The target is an annexin from flowering plants (Mesangiospermae), possibly a single domain of it.

Target sequence: MPLANAEAKLLHEKIRNKAYADEEMIRILTTRSKAQLTATFNAYNNEYGHPINKDLKSDTSDEFLSVLRAIIKCITCPEKHFEKTIRLAIGKMGTDEGALTRVIATRAEVDMAVIKELYYKRNSVPLFRAIKKDTTGDYEDFLVALVGEEGA

Starting binder sequence: MSEEFLKLLEKYKNDPEELFRVMREYGERVFGEMIKSKDPEIRELGENKYLILEVLLSEANPKNVMKIFKALIEPVD

Predicted starting complex, target first:
């Protein structure tokens, strides 16, 4: 895609020149959809022979680079972030239904299997069981249907 | 973008606990409503903005966070 190629080139030039706080780069990251950014990151890998994240490791002393790296990691590998969001939403004081619904509804047909596996690994409880414990009625049924009771 | 909200951000720019609280409240109100929009374009944008905000709230350095947060809340024209 021409836009993805153009923006990948822009990101590469800014990162190569260590312009980590570049306004144009920040605007791209904050105003494009995840689908557009995914296309851009794929174009980056195709053109430069490695993922963008490899180029973000080169300067451990730059504090802004640390934030930029975290943003791009989250965009490229969001399942870790979504697991944390679910875990906190089910948290100790009750259920943040807004956050829980938002993550489950948007990820159900994307990477829910990976998110469930990570949740189990980190919490020692299957996600559907945690949902059943903290929710009831039609809402519980809706969420469990989206998540599934077990991969096996 | 509210002039009052920008003044609040400047007030708390050296107080990371209050800054992150204000940012979280903004994101839950504004980006959370974008995610509920009937317009799929607004929903996708809101989801991306909320994702970036959640990463920012995990960072400890408010100086670096402020520049990106201001870009998140700018109107898209």
């Amino acid at each position: 895609m021409p836009l993805a190629n153009a923006e990948a080139k822009l990101l590469h030039e800014k990162i190569r020149n260590k312009a980590y706080a570049d306004e144009e780069m920040i605007r791209i990251l904050t105003t494009r959809s995840k689908a557009q950014l995914t296309a851009t990151f794929n174009a980056y890998n195709n053109e430069y022979g490695h993922p963008i994240n490899k180029d973000l490791k080169s300067d451990t002393s730059d504090e802004f680079l640390s934030v930029l790296r975290a943003i791009i990691k989250c965009i490229t590998c969001p399942e870790k972030h979504f697991e944390k969001t679910i875990r906190l939403a089910i948290g100790k004081m009750g259920t943040d239904e807004g956050a829980l619904t938002r993550v489950i509804a948007t990820r159900a047909e994307v990477d829910m299997a990976v998110i469930k596996e990570l949740y189990y690994k980190r919490n020692s409880v299957p996600l559907f069981r945690a949902i059943k414990k903290d929710t009831t009625g039609d809402y519980e049924d809706f969420l469990v249907a989206l998540v599934g009771e077990e991969g096996a | 973008m509210s002039e009052e909200f920008l003044k609040l951000l400047e007030k708390y720019k050296n107080d990371p606990e209050e800054l992150f609280r204000v940012m979280r409240e903004y994101g839950e109100r504004v980006f959370g409503e974008m995610i509920k929009s009937k317009d799929p374009e607004i929903r996708e944008l809101g989801e991306n903005k909320y994702l970036i905000l959640e990463v920012l709230l995990s960072e400890a350095n408010p100086k670096n966070v402020m520049k990106i947060f201001k870009a998140l809340i700018e109107p898209v024209d």

All structures and outcomes here are computed predictions, untested by experiment.

Problem. The starting binder is the initial parent. Its Val55, in helix 3, rests against target Ala70, Ile71 and Cys74, while its Ala71 and Leu72, in helix 4, meet target Thr30. True or false: the V55Q, A71G, L72F variant is predicted to outperform the parent in binding.

Solution. False; it is predicted to underperform badly, and no reliable complex emerges. A polar group in a greasy patch, a helix-weakening glycine or a bulky ring could each be responsible.

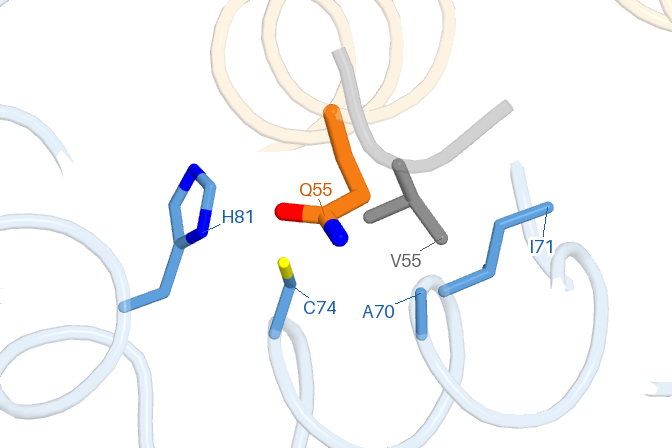
V55Q beside target Ala70, Ile71, Cys74 and His81, with the old side chain gray, the new one orange and target residues blue. Only one of the repeated predictions is pictured each time, with dashes for its possible hydrogen bonds; some don't hold up in repeat predictions, and the text doesn't count them.

Problem. Binder Leu51 nestles among target Cys74, Ile75, His81 and Phe82. The binder's Lys49 hydrogen-bonds to the target's Thr30 backbone and its Asn61 to target Glu63; its Ile35 has no steady contact. Is predicted binding better after I35F, K49Q, L51F and N61H?

Solution. No, it is worse. Gln49 keeps the backbone bond, but His61 only grazes Glu63. Phe51 trades target Ile75 and His81 for Pro78 and Arg107, so a rigid ring may fit this pocket poorly.

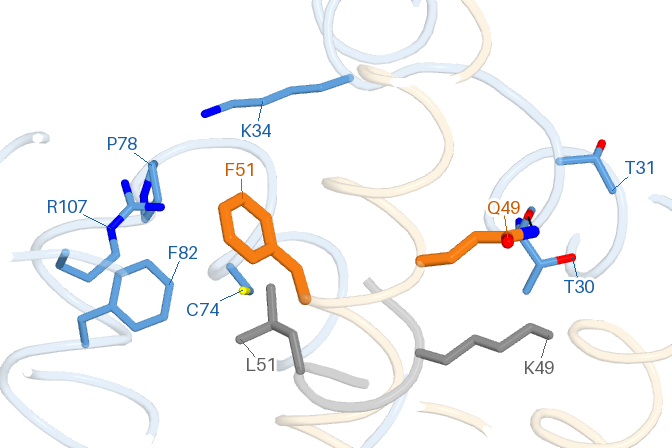
L51F and K49Q with target Thr30, Cys74, Pro78, Phe82 and Arg107.

Problem. Binder Tyr50 lies against target Arg102, near the hydrophobic contacts of binder Leu51 and Val55. Characterise the predicted binding outcome of Y50E, L51I and V55I.

Solution. Impaired binding. Glu50 forms a salt bridge with target Arg102, Ile55 keeps valine's partners, and Ile51 exchanges target Ile75 for Pro78. The contacts do not explain the decline.

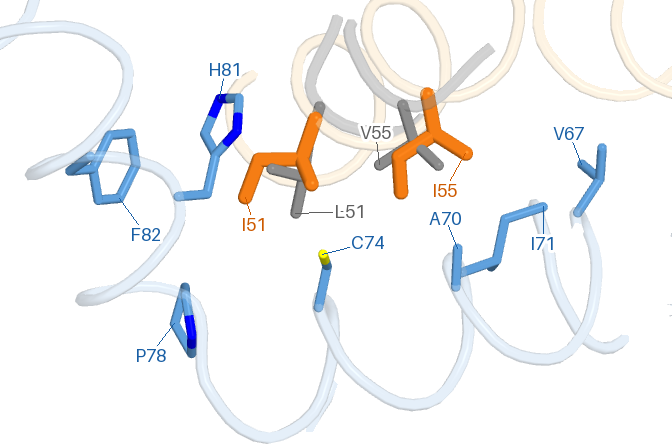
V55I and L51I with target Ala70, Ile71, Cys74, Pro78, His81 and Phe82.

Problem. Binder Leu51 occupies the pocket by target Phe82, binder Glu59 touches target Val67, and binder Leu72 meets target Thr30. Is predicted binding lost with L51E, E59H and L72F?

Solution. Yes, it declines steeply, leaving no dependable pose. Burying a carboxylate at position 51 is probably costly, though Phe72 is also a suspect.

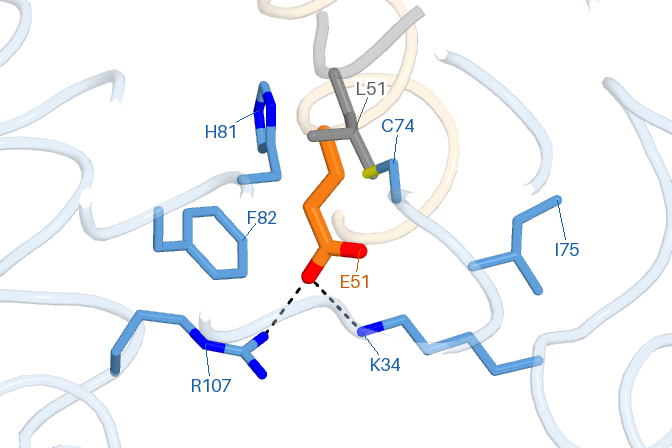
L51E with target Cys74, Ile75, His81 and Phe82.

Problem. Binder Ile52 sits between target Thr30 and Ile71, and binder Glu59 lies against target Val67. True or false: the I52Y, E59W variant would outperform the parent in predicted binding.

Solution. False; it would fall far short. Tyr52 adds target Leu29 and Ile75, hydrogen-bonding to the Leu29 backbone, while Trp59 spreads over target Glu63, Ser66 and Val67. Binder Asn61 and Asn64 lose their original contacts, suggesting that the large rings disturb the neighbouring loop.

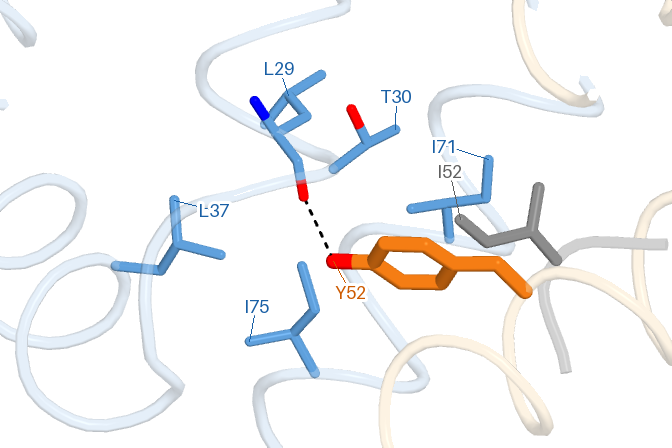
I52Y with target Leu29, Thr30, Ile71 and Ile75.

Problem. Binder Glu54 hydrogen-bonds to target His81 and pairs with target Arg102. Binder Ile68, in helix 4, contacts target Ile26, Phe64 and Ile71. Is modelled binding better after E54D and I68M, or not?

Solution. It is worse. The shorter Asp54 keeps the salt bridge but loses His81, while Met68 adds target Val67. Methionine's flexibility may be a drawback here, but neither mutation is tested alone.

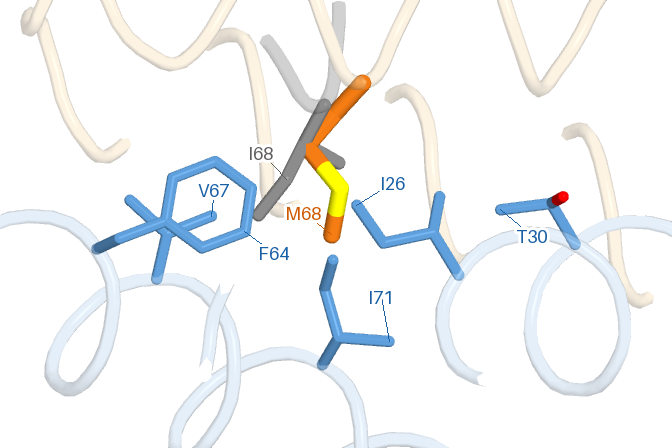
I68M with target Ile26, Phe64, Val67 and Ile71.

Problem. Binder Asn61, in a loop, hydrogen-bonds to target Glu63. Binder Lys67 bonds to the target's Ala21 backbone and lies along its Glu23 and Ile26. Characterise the expected binding outcome of N61V and K67Q.

Solution. Binding is impaired. Val61 has no steady partner, and Gln67 keeps Ala21 and Ile26 but leaves Glu23. Removing a hydrogen-bond donor and a positive charge near target glutamates plausibly hurts.

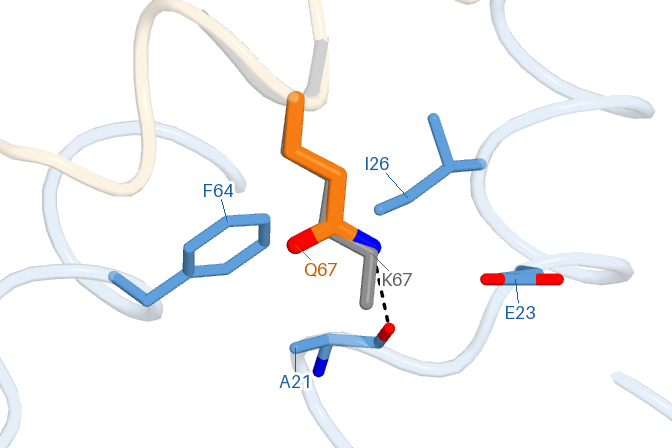
K67Q with target Ala21, Glu23, Ile26 and Phe64, the old binder being superimposed on the new pose.

Problem. Binder Ile52 and Leu72 both touch target Thr30, and the former also meets target Ile71. Is computed binding lost with I52L and L72F?

Solution. Yes, it drops sharply, with no credible pose. All three variants carrying L72F share this result, which suggests crowding near Thr30, although each carries other mutations.

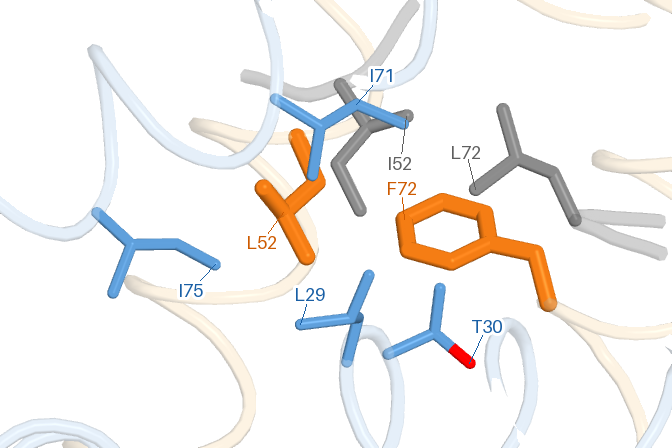
I52L and L72F with target Leu29, Thr30, Ile71 and Ile75.

Problem. Binder Glu44 touches target Ser33, while binder Ile52 and Val55 share target Ile71. True or false: the E44H, I52V, V55M variant is predicted to bind better than the parent.

Solution. False; it does far worse, and its placement is unresolved. Shortening one central side chain while lengthening another may spoil a close fit.

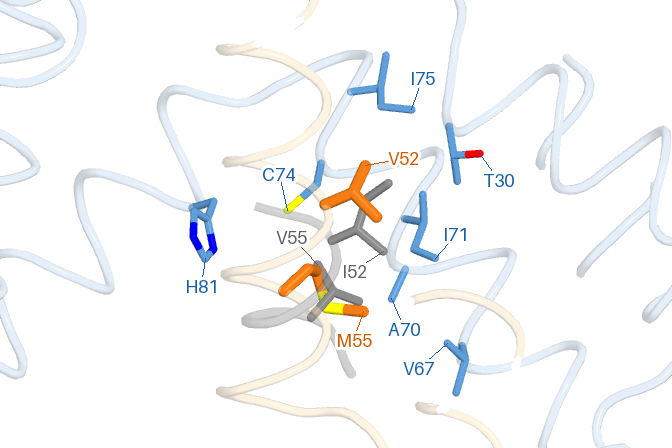
V55M and I52V with target Thr30, Ala70, Ile71 and Cys74.

Problem. In helix 4, binder Ile68 contacts target Ile26, Phe64 and Ile71, and binder Ala71 touches only target Thr30. Is predicted binding better after I68V and A71I?

Solution. Better, yes, and this variant becomes the parent. Val68 keeps the same partners, while the binder's new Ile71 reaches target Glu23, Ile26 and Arg27. It probably covers nonpolar surface that alanine cannot reach, including the stems of the charged residues, though the mutations are not separated.

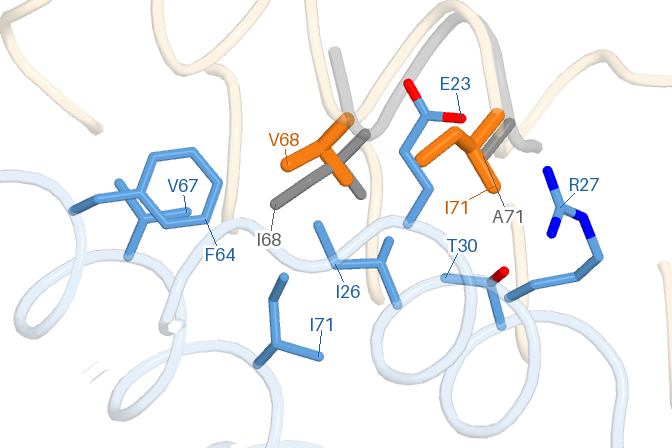
I68V and A71I with target Glu23, Ile26, Arg27, Phe64 and Ile71.

Problem. In this parent, Asn48 skims target Arg32 and Lys34, Glu59 skims target Ala70, and Asn61 hydrogen-bonds to target Glu63. Characterise the modelled binding outcome of N48E, E59T and N61K.

Solution. Impaired binding. Glu48 meets Lys34 and Thr59 meets Ala70, while Lys61 touches Glu63 without the hydrogen bond. Binder Leu56 and Val68 both leave target Ile71, which may outweigh the peripheral gains.

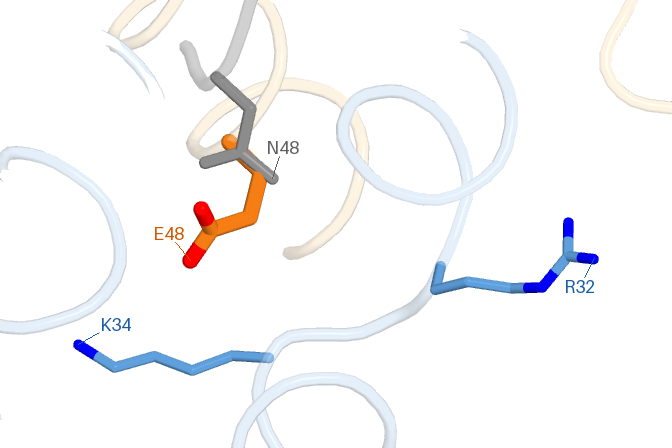
N48E with target Arg32 and Lys34.

Problem. Binder Leu45 rests on target Thr31, binder Glu54 hydrogen-bonds to target His81, and binder Glu59 brushes target Ala70. Is predicted binding lost with L45R, E54Y and E59K?

Solution. Yes, it declines greatly. Arg45 finds no steady partner, Tyr54 touches His81 without bonding, and Lys59 reaches target Ser66 and Val67. Binder Lys49 also releases the target's Thr30 backbone. New salt bridges elsewhere apparently cannot compensate.

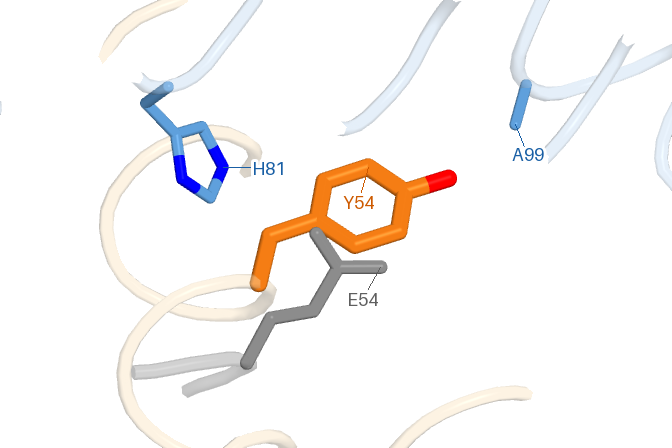
E54Y with target His81 and Ala99.

Problem. The parent's Leu51 now touches just target Cys74 and His81, its Glu54 bonds to that histidine, and its Asp77 has no steady contact. True or false: the L51M, E54D, D77Q variant would outperform the parent in predicted binding.

Solution. True, and it becomes the parent. Met51 contacts target Cys74, Ile75, Pro78, His81 and Phe82, Asp54 pairs with target Arg102, and Gln77 remains free. A flexible nonpolar chain may follow this pocket best. E54D also appears in an earlier, poorer variant, so its own contribution is uncertain.

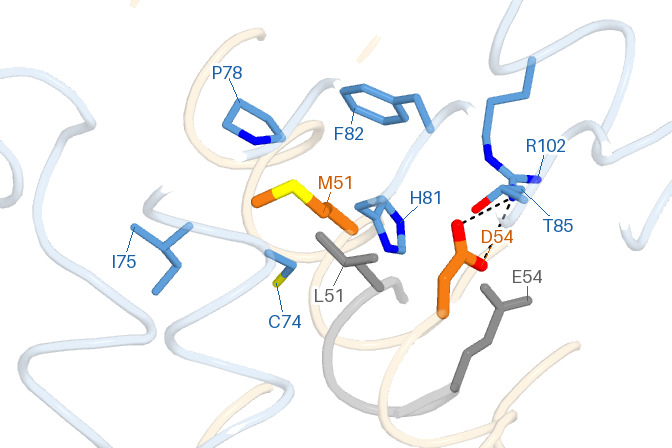
L51M and E54D with target Cys74, Ile75, Pro78, His81, Phe82 and Arg102.

Problem. Binder Tyr50 hydrogen-bonds to target Arg102, binder Lys67 touches target Ala21 and Phe64, and binder Ile71 covers target Glu23, Ile26 and Arg27. Is expected binding better after Y50R, K67E and I71V, or not?

Solution. It is worse. Val71 keeps its partners, but Arg50 approaches target Arg102, Glu67 approaches target Glu23, and binder Asp54 loses its salt bridge. Repulsion between like charges is the likely cause.

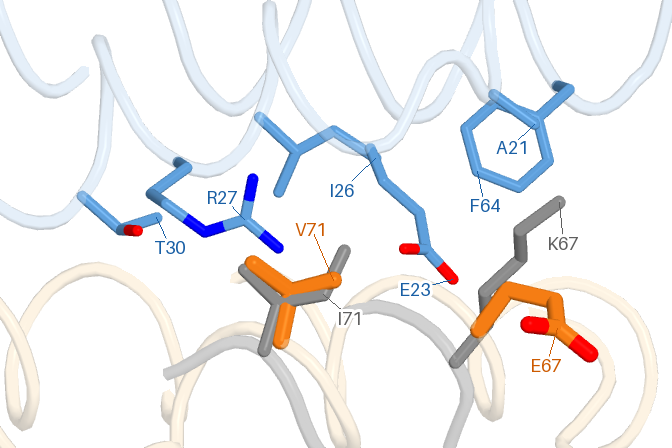
I71V and K67E with target Ala21, Glu23, Ile26, Arg27 and Phe64.

Problem. Binder Glu44 touches target Ser33 and bonds to the target's Lys34 backbone. Binder Leu45 meets target Thr31, and binder Val55 meets target Ala70, Ile71 and Cys74. Characterise the computed binding outcome of E44Y, L45V and V55I.

Solution. Binding is impaired. Tyr44 lies across target Ser33, Lys34 and Leu37 but forfeits the hydrogen bond; Val45 and Ile55 keep the same partners. Both V55I variants fall behind, hinting at little spare room there.

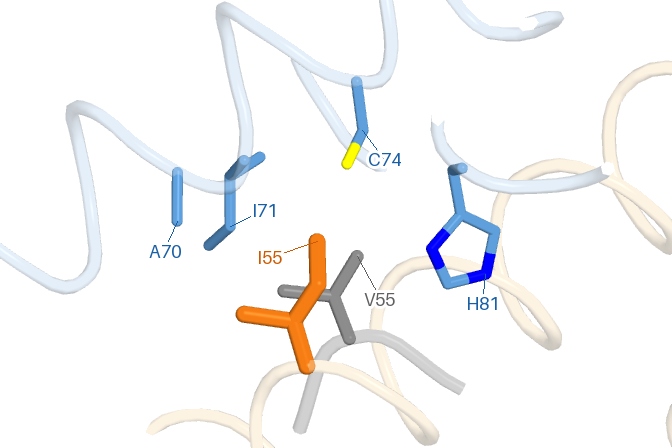
V55I with target Ala70, Ile71, Cys74 and His81.

Problem. Binder Glu17 and Met23, in helix 2, have no steady target contact. Binder Leu45 touches target Thr31, and binder Val68 touches target Ile26, Phe64 and Ile71. Is predicted binding lost with E17K, M23I, L45H and V68I?

Solution. No, it improves, making this variant the parent. His45 shifts to target Ser33, and the restored Ile68 meets target Ile26, Phe64 and Val67. Lys17 and Ile23 stay off the interface. Binder Asn64 gains a bond to the target's Glu63 backbone, but the contacts single out no mutation as the cause.

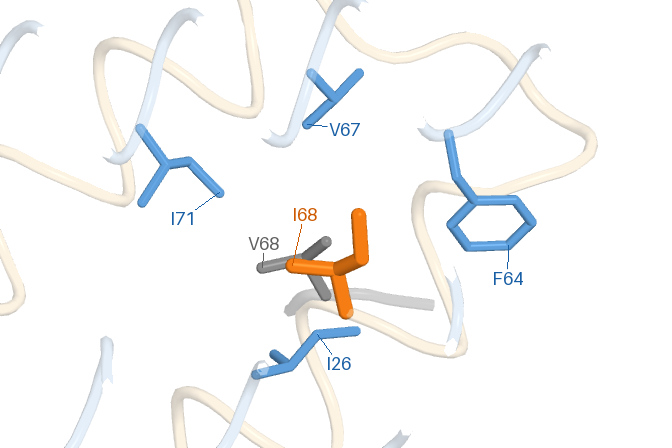
V68I with target Ile26, Phe64, Val67 and Ile71.

Problem. Binder Met51 fills the pocket between target Cys74 and Phe82, while binder Leu56 grazes target Val67. True or false: the M51R, L56F variant is expected to bind better than the parent.

Solution. False; it is far worse. Phe56 contacts target Val67 and Ile71. Arg51 bonds to the target's Cys74 backbone but loses Ile75 and sits near target Arg107, while binder Asp54 loses its salt bridge. Burying a positive charge beside another probably costs more than the bond repays.

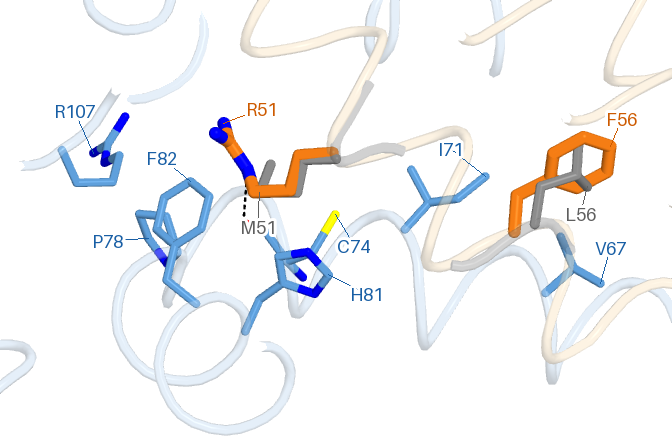
M51R and L56F with target Val67, Ile71, Cys74, Pro78, His81, Phe82 and Arg107.

The best design overall carries E17K, M23I, L45H, L51M, E54D, A71I and D77Q. It is predicted to bind far better than the starting binder, with a confidently modelled interface.

Final binder sequence: MSEEFLKLLEKYKNDPKELFRVIREYGERVFGEMIKSKDPEIREHGENKYMILDVLLSEANPKNVMKIFKILIEPVQ

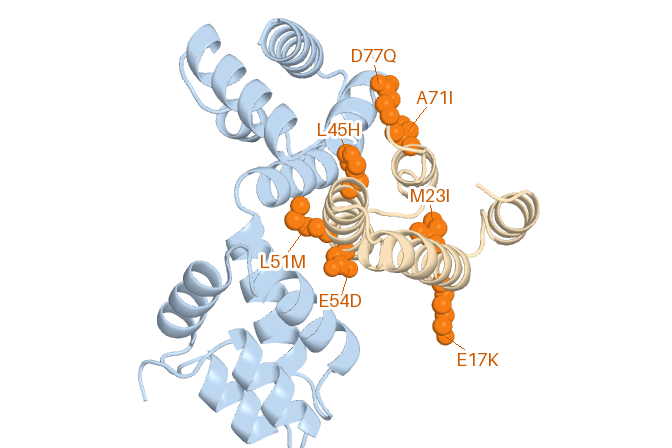
The final complex, with the target pale blue, the binder pale orange and side chains that differ from the start as orange spheres.

For this target, the predictions favor a closely fitted nonpolar core from binder helices 3 and 4, although every mutation is judged in combination with others. Binder Met51 suits the pocket of target Cys74, Ile75, Pro78, His81 and Phe82, and binder Ile52 and Val55 flank target Ile71. Isoleucines at binder positions 68 and 71 cover the surface around target Ile26, with binder Leu72 against target Thr30.

Around that core, they favor complementary charges: binder Asp54 with target Arg102, binder Glu47 with target Arg107, binder Glu74 with target Arg27, and binder Lys67 near target Glu23. Binder Glu44, Lys49, Asn64 and Lys67 supply hydrogen bonds to the target backbone. The predictions argue against either charge at binder position 51, aromatic rings at 51, 52 or 72, anything larger than valine at 55, and like charges facing target Arg102, Arg107 or Glu23.